The target was squamosa promoter-binding protein 15 from Catenulispora, or possibly one domain of it. The site, approached here by a nanobody, spanned a helix face, a neighbouring strand and a glycine-rich loop. Structures and binding changes alike were computed predictions, and none was checked by measurement.

Target sequence: MSHLTDIMVSVGFPDQPTVEALSRWIDEEAPVRGVGGPVEGRWVGNLAETTGPRTQWGGGKAPGCVVFAGTLNHVDIGGLLAHIASVQWRAPEVLQVFVLDEYDTVFQVWMFQDGRLCPMIGPRAEPPARQA

Starting nanobody: QVQLQESGGGLVQPGGSLRLSCAASGSTGTGIFQGWYRQDPGKGRELVALIYHSGYTKYAGSVKGRFTISRDNAKNTVYLEMSSLKPEDTAVYYCNAAFRDSGGVFYAFWGQGTQVTVSS

Predicted complex (target, then binder):
Amino acid sequence: MSHLTDIMVSVGFPDQPTVEALSRWIDEEAPVRGVGGPVEGRWVGNLAETTGPRTQWGGGKAPGCVVFAGTLNHVDIGGLLAHIASVQWRAPEVLQVFVLDEYDTVFQVWMFQDGRLCPMIGPRAEPPARQA
Amino acid sequence: QVQLQESGGGLVQPGGSLRLSCAASGSTGTGIFQGWYRQDPGKGRELVALIYHSGYTKYAGSVKGRFTISRDNAKNTVYLEMSSLKPEDTAVYYCNAAFRDSGGVFYAFWGQGTQVTVSS
Repeated sequence: MSHLTDIMVSVGFPDQPTVEALSRWIDEEAPVRGVGGPVEGRWVGNLAETTGPRTQWGGGKAPGCVVFAGTLNHVDIGGLLAHIASVQWRAPEVLQVFVLDEYDTVFQVWMFQDGRLCPMIGPRAEPPARQA
Repeated sequence: QVQLQESGGGLVQPGGSLRLSCAASGSTGTGIFQGWYRQDPGKGRELVALIYHSGYTKYAGSVKGRFTISRDNAKNTVYLEMSSLKPEDTAVYYCNAAFRDSGGVFYAFWGQGTQVTVSS
């Protein structure tokens, strides 16, 4: 039985090698949901670059970002995000991680703020909980 | 604030053993993983061993069978038992831990590093 999660990671150009390393880590070592670590024989998927030369209109300007994306099967989303938070990014301030689990309707966005990877709440965020 | 303190490094002869400790103080969330990386001068940090909250452990191929990672939850401490040490194991060893707080924020901490030297 599958459980799919769509992932996009957008980084600044200096982090091209960093996001490539993340893609390799996902391919080889991503944690499996319910287990909390990688499982031999349980491949969750990988991410591929989407912002290459074939997607440009042909002008001479460099892209503003590098985007890797893919659909992962049974990934432990918390373990994935913890790993991303532990990576030494060259430009963390422009890094965005988009997560769409199959039970959700829209991507949730994670960005660094003050060295921490924080969920970003969109315009339709719920009011704060009433506690006391 | 979580702070990580490493100890147990030092000078040892080839074939010897060391035990590294990494004690975490403070707590602001749920631990995800803890472990050890090492770094040679002029190179990036490489994974040595990780232990996930689930108890799952992962080792670099170069240390598998010689190193053992374990966790004592009562002391908030992760240990790396190193045996059959080789000159190639000489490095600064860094403790690393990642956490998630109640607001869903993820963050990671690094220790200051402890030197391990195998009869250089």

Numbering is sequential along each chain, with no antibody scheme. Every mutation was in the nanobody and was compared with the best design up to that point, called the reference.

At the start, the nanobody's CDR1 lay on the target helix around Ala82, and CDR2 followed the target loop from Val35 to Pro38. CDR3 reached both the helix and the target strand carrying Arg116.

Phe106Trp, in CDR3, ranked far worse. The phenylalanine had nestled against target Gly78, Leu81, Ala82 and Trp110, with a backbone-to-backbone hydrogen bond to target Leu117. Tryptophan gave no reliable bound structure, perhaps because its double ring was too large for that hydrophobic spot.

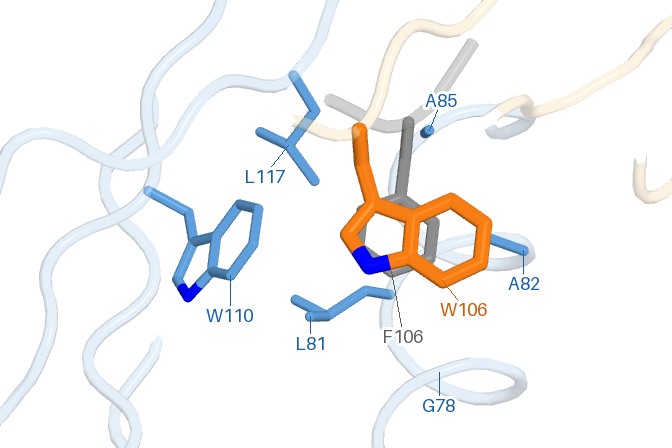
Phe106Trp near target Leu81, Ala82, Trp110 and Leu117, with the old side chain gray, the new one orange and target residues blue. In every panel, a dashed line is a polar contact in that particular model; the description keeps to bonds found in a majority of the models.

Ser54Thr, in CDR2, increased predicted affinity. Serine had hydrogen-bonded to the backbone of target Val35. Threonine kept that bond and also packed against the valine, plausibly through its extra methyl group. This design became the reference.

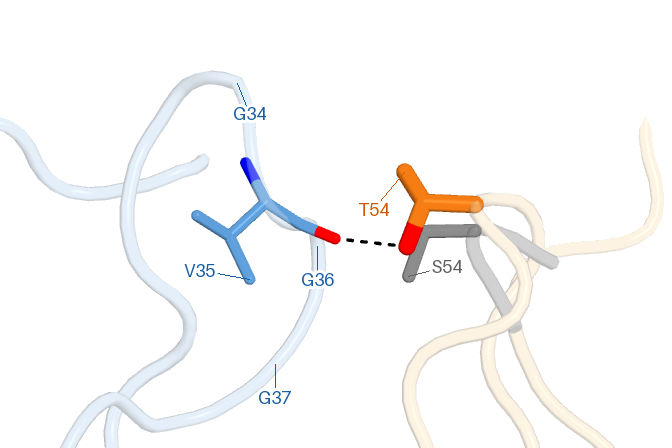
Ser54Thr beside target Gly34, Val35, Gly36 and Gly37.

With Thr57Ile, also in CDR2, the modelled interaction got stronger. Neither residue made lasting contact with the target, although the nanobody's Ala108 now touched target Ala85. The effect may have been indirect, and the contacts did not really explain it. Ile57 was carried forward alongside Thr54.

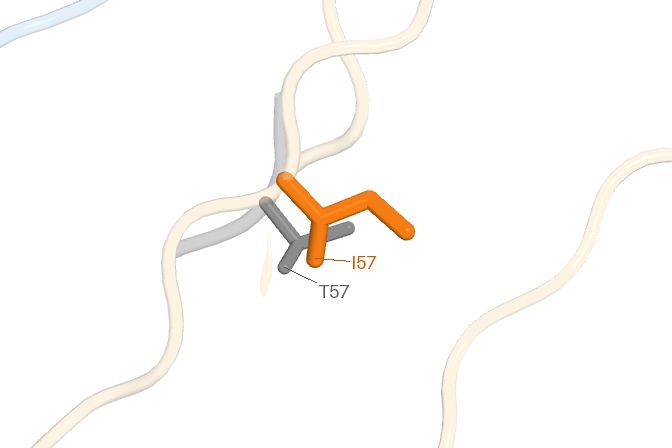
Thr57Ile, with no target residue near enough to be drawn.

Phe106Leu ranked worse. Leucine preserved the backbone bond and the packing on target Leu81, Ala82 and Trp110. It added packing on target Leu117 but no longer reached Gly78. A smaller hydrophobic side chain could evidently sit here, though it probably filled the space less well than a flat ring.

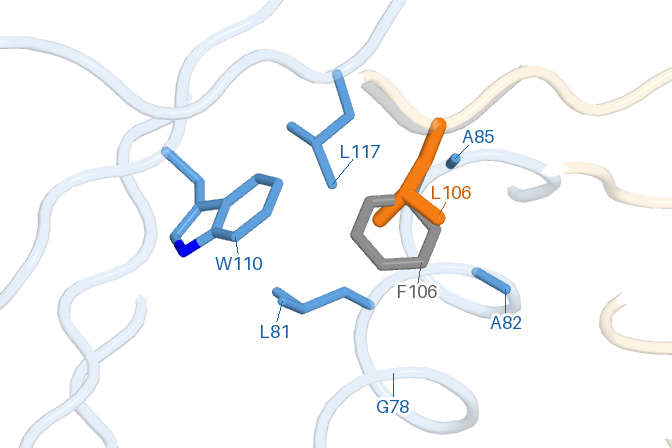
Phe106Leu among target Gly78, Leu81, Ala82, Trp110 and Leu117.

Phe33Ser, in CDR1, was far less likely to bind, by the model. The ring had covered Ala82 and His83 on the target helix, and with serine the complex could not be placed with confidence. A small polar group likely left too much of that surface uncovered.

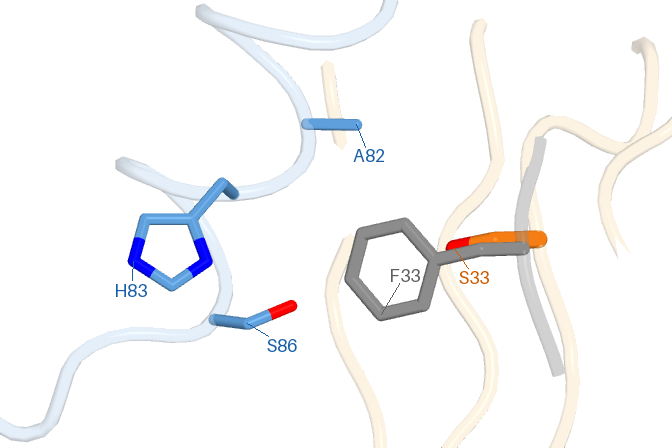
Phe33Ser next to target Ala82, His83 and Ser86.

Predicted affinity decreased sharply with Ala98Val, in CDR3. Both residues touched target Ala82, but the losses appeared over in CDR2: Tyr52 came away from target Gly37 and Pro38, and Tyr56 from target Val35. The branched side chain may have acted as a wedge, shifting the nanobody away from the loop.

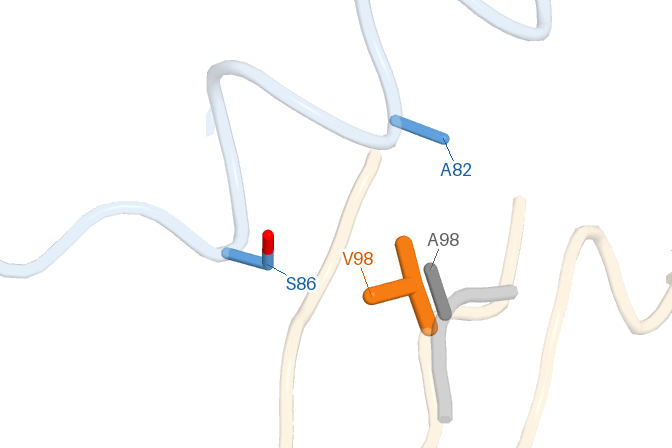
Ala98Val facing target Ala82 and Ser86.

Ile32Phe, in CDR1, ranked much worse. Isoleucine had touched only target Ala82, whereas phenylalanine also reached target Gly78 and Gly79. The contact list alone did not account for the drop. Possibly the rigid ring sat awkwardly against the helix backbone, since touching more residues need not mean fitting better.

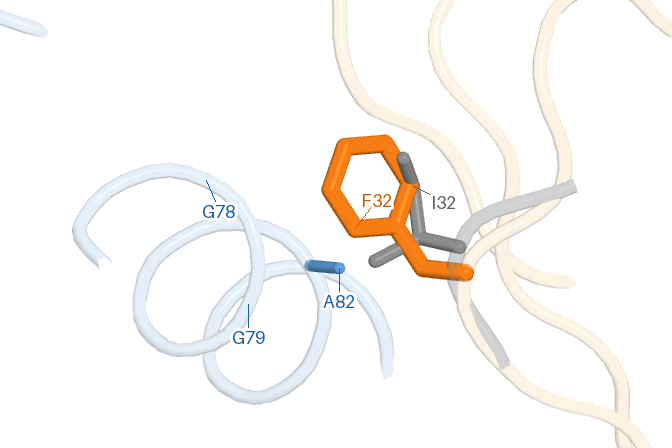
Ile32Phe against target Gly78, Gly79 and Ala82.

Phe106Lys made the modelled interaction far weaker. In place of the ring's packing between the target helix and Trp110, there was no dependable binding mode. Burying a charged amine in nonpolar surroundings costs it its water shell, which could explain the result.

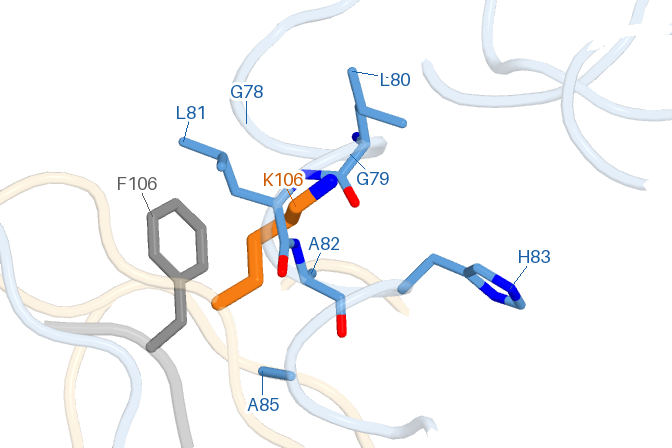
Phe106Lys laid onto the earlier design's pose, near target Gly78, Leu81 and Ala82.

Tyr52Lys, in CDR2, caused a large decrease in predicted affinity. Tyrosine had lain across target Gly36, Gly37 and Pro38, while lysine offered only a hydrogen bond to the Gly36 backbone. The nanobody's Tyr56 also lost its packing on target Val35 and its bond to the Pro38 backbone. Its Phe33 traded target His83 for Ser86, and its Lys58 gained packing on target Glu29. Glycines and proline present a surface well suited to a flat ring, and removing that ring seemed to unsettle the wider interface.

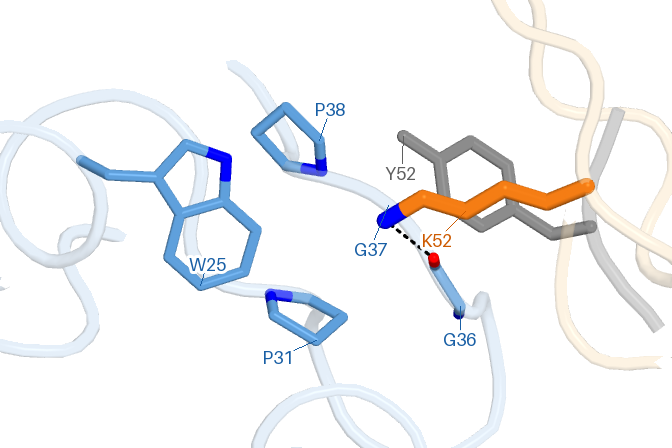
Tyr52Lys by target Gly36, Gly37 and Pro38.

Phe106Trp, now tried on the reference carrying Ser54Thr/Thr57Ile, ranked far worse. Once again, phenylalanine's contacts with the target helix and strand gave way to an uncertain complex. The CDR2 mutations had apparently done nothing to accommodate the larger ring.

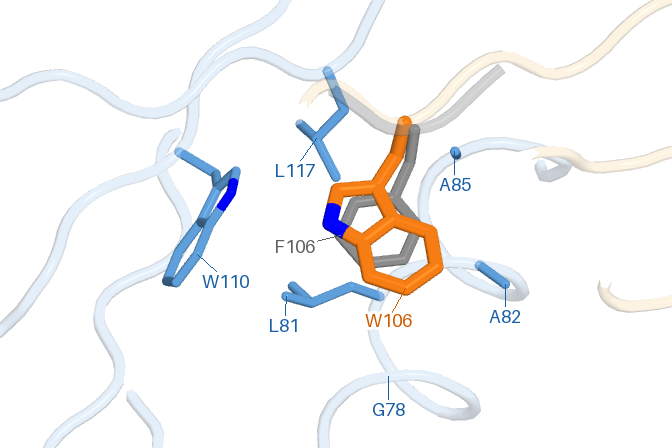
Phe106Trp amid target Gly78, Leu81, Ala82, Ala85, Trp110 and Leu117.

Tyr107Ser, in CDR3, was more likely to bind, by the model. In the reference, tyrosine had both packed against target Arg116 and hydrogen-bonded to it. Serine kept only the packing, but the nanobody's Asp101 now formed a salt bridge with that arginine. Removing the bulky ring may have let the two charges meet. This design became the new reference.

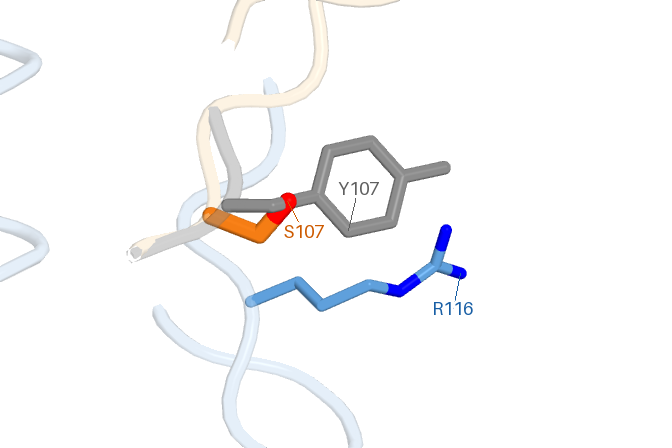
Tyr107Ser beside target Arg116.

With Phe106Glu, predicted affinity decreased steeply. The ring had packed on target Leu81, Trp110 and their neighbours, while glutamate yielded no trustworthy pose. Taken with lysine, this suggested that the spot rejected charge of either sign.

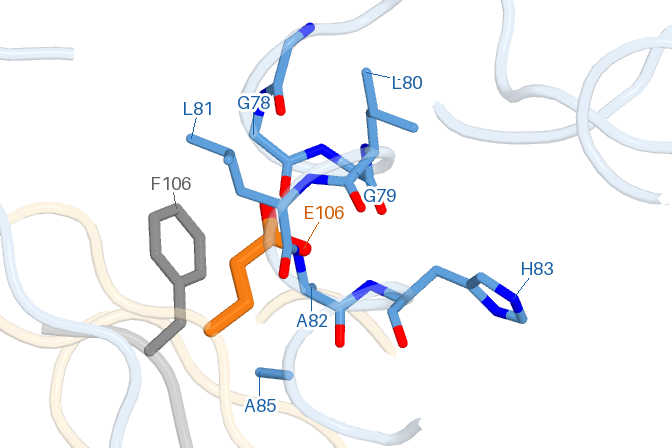
Phe106Glu laid onto the earlier design's pose, near target Gly78, Leu81 and Ala82.

Tyr52Phe ranked about level with the reference. Phenylalanine covered target Gly36, Gly37 and Pro38 just as tyrosine had. Read beside the lysine result, this pointed to the ring as the useful part and the hydroxyl as dispensable. The reference kept its tyrosine.

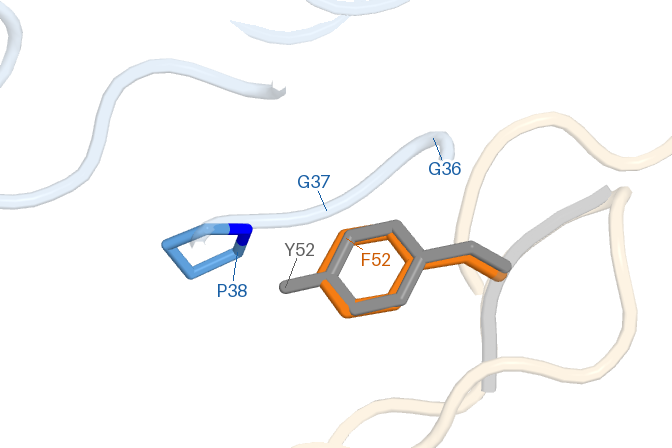
Tyr52Phe over target Gly36, Gly37 and Pro38.

Ser107Glu left predicted affinity essentially unchanged. Glutamate touched target Arg116, as serine had, and added a salt bridge to it. The nanobody's Asp101 already paired with that arginine in the reference, so a second acid may have had little to add. Ser107 stayed.

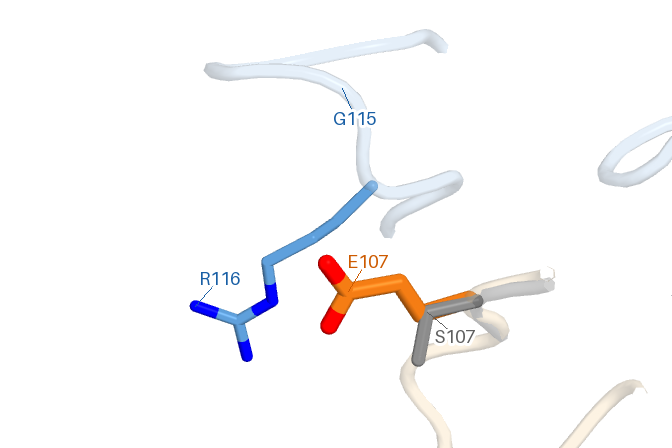
Ser107Glu near target Gly115 and Arg116.

Thr54Ser, a return to the starting residue, made the modelled interaction much weaker. The hydrogen bond to the target Val35 backbone survived, but the packing on that valine disappeared. So did a hydrogen bond between the nanobody's His53 and target Asp76. The methyl group may therefore have helped position the neighbouring part of CDR2 as well as making its own contact.

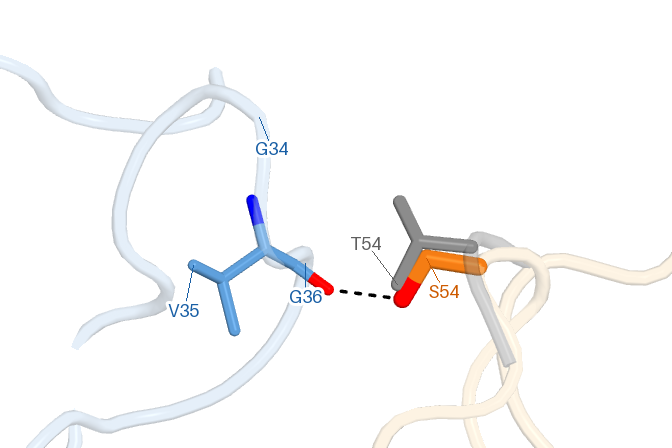
Thr54Ser alongside target Gly34, Val35 and Gly36.

The best design overall was Ser54Thr/Thr57Ile/Tyr107Ser. It ranked far better than the starting nanobody, and its interface was predicted with confidence.

Final sequence: QVQLQESGGGLVQPGGSLRLSCAASGSTGTGIFQGWYRQDPGKGRELVALIYHTGYIKYAGSVKGRFTISRDNAKNTVYLEMSSLKPEDTAVYYCNAAFRDSGGVFSAFWGQGTQVTVSS

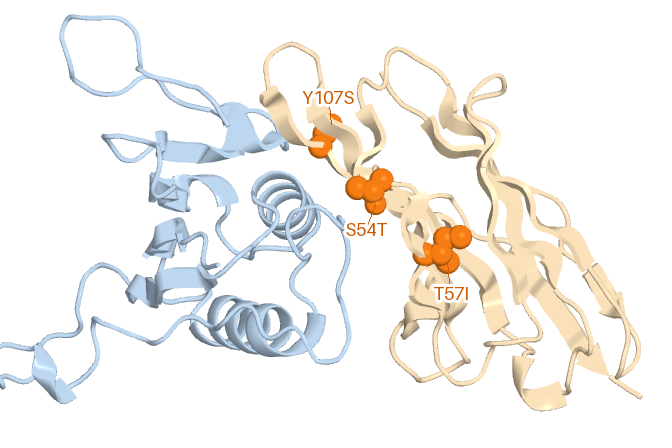
The whole final complex, with the target pale blue, the nanobody pale orange and the side chains that differ from the start as orange spheres.

Against the target helix, the predictions favored a close hydrophobic fit. Nanobody position 106 did best with phenylalanine, less well with leucine and far worse with tryptophan or either charge. Around target Ala82, they favored keeping the ring of the nanobody's Phe33 and adding no bulk at Ile32 or Ala98.

Along the target's glycine-rich loop, they favored an aromatic ring at nanobody position 52, either tyrosine or phenylalanine, and threonine at 54 to combine a hydrogen bond with packing. Isoleucine was preferred at 57, for unclear reasons. The nanobody's Tyr56 on this loop and its Lys58 salt bridge to target Glu29 were also part of the interface, but neither was varied.

At target Arg116, the predictions favored serine over tyrosine at nanobody position 107, with Asp101 supplying the opposite charge and no gain from a second acid. The main things they argued against were charge in place of a packed ring, a small polar residue at 33, and larger side chains where the nanobody already met the helix.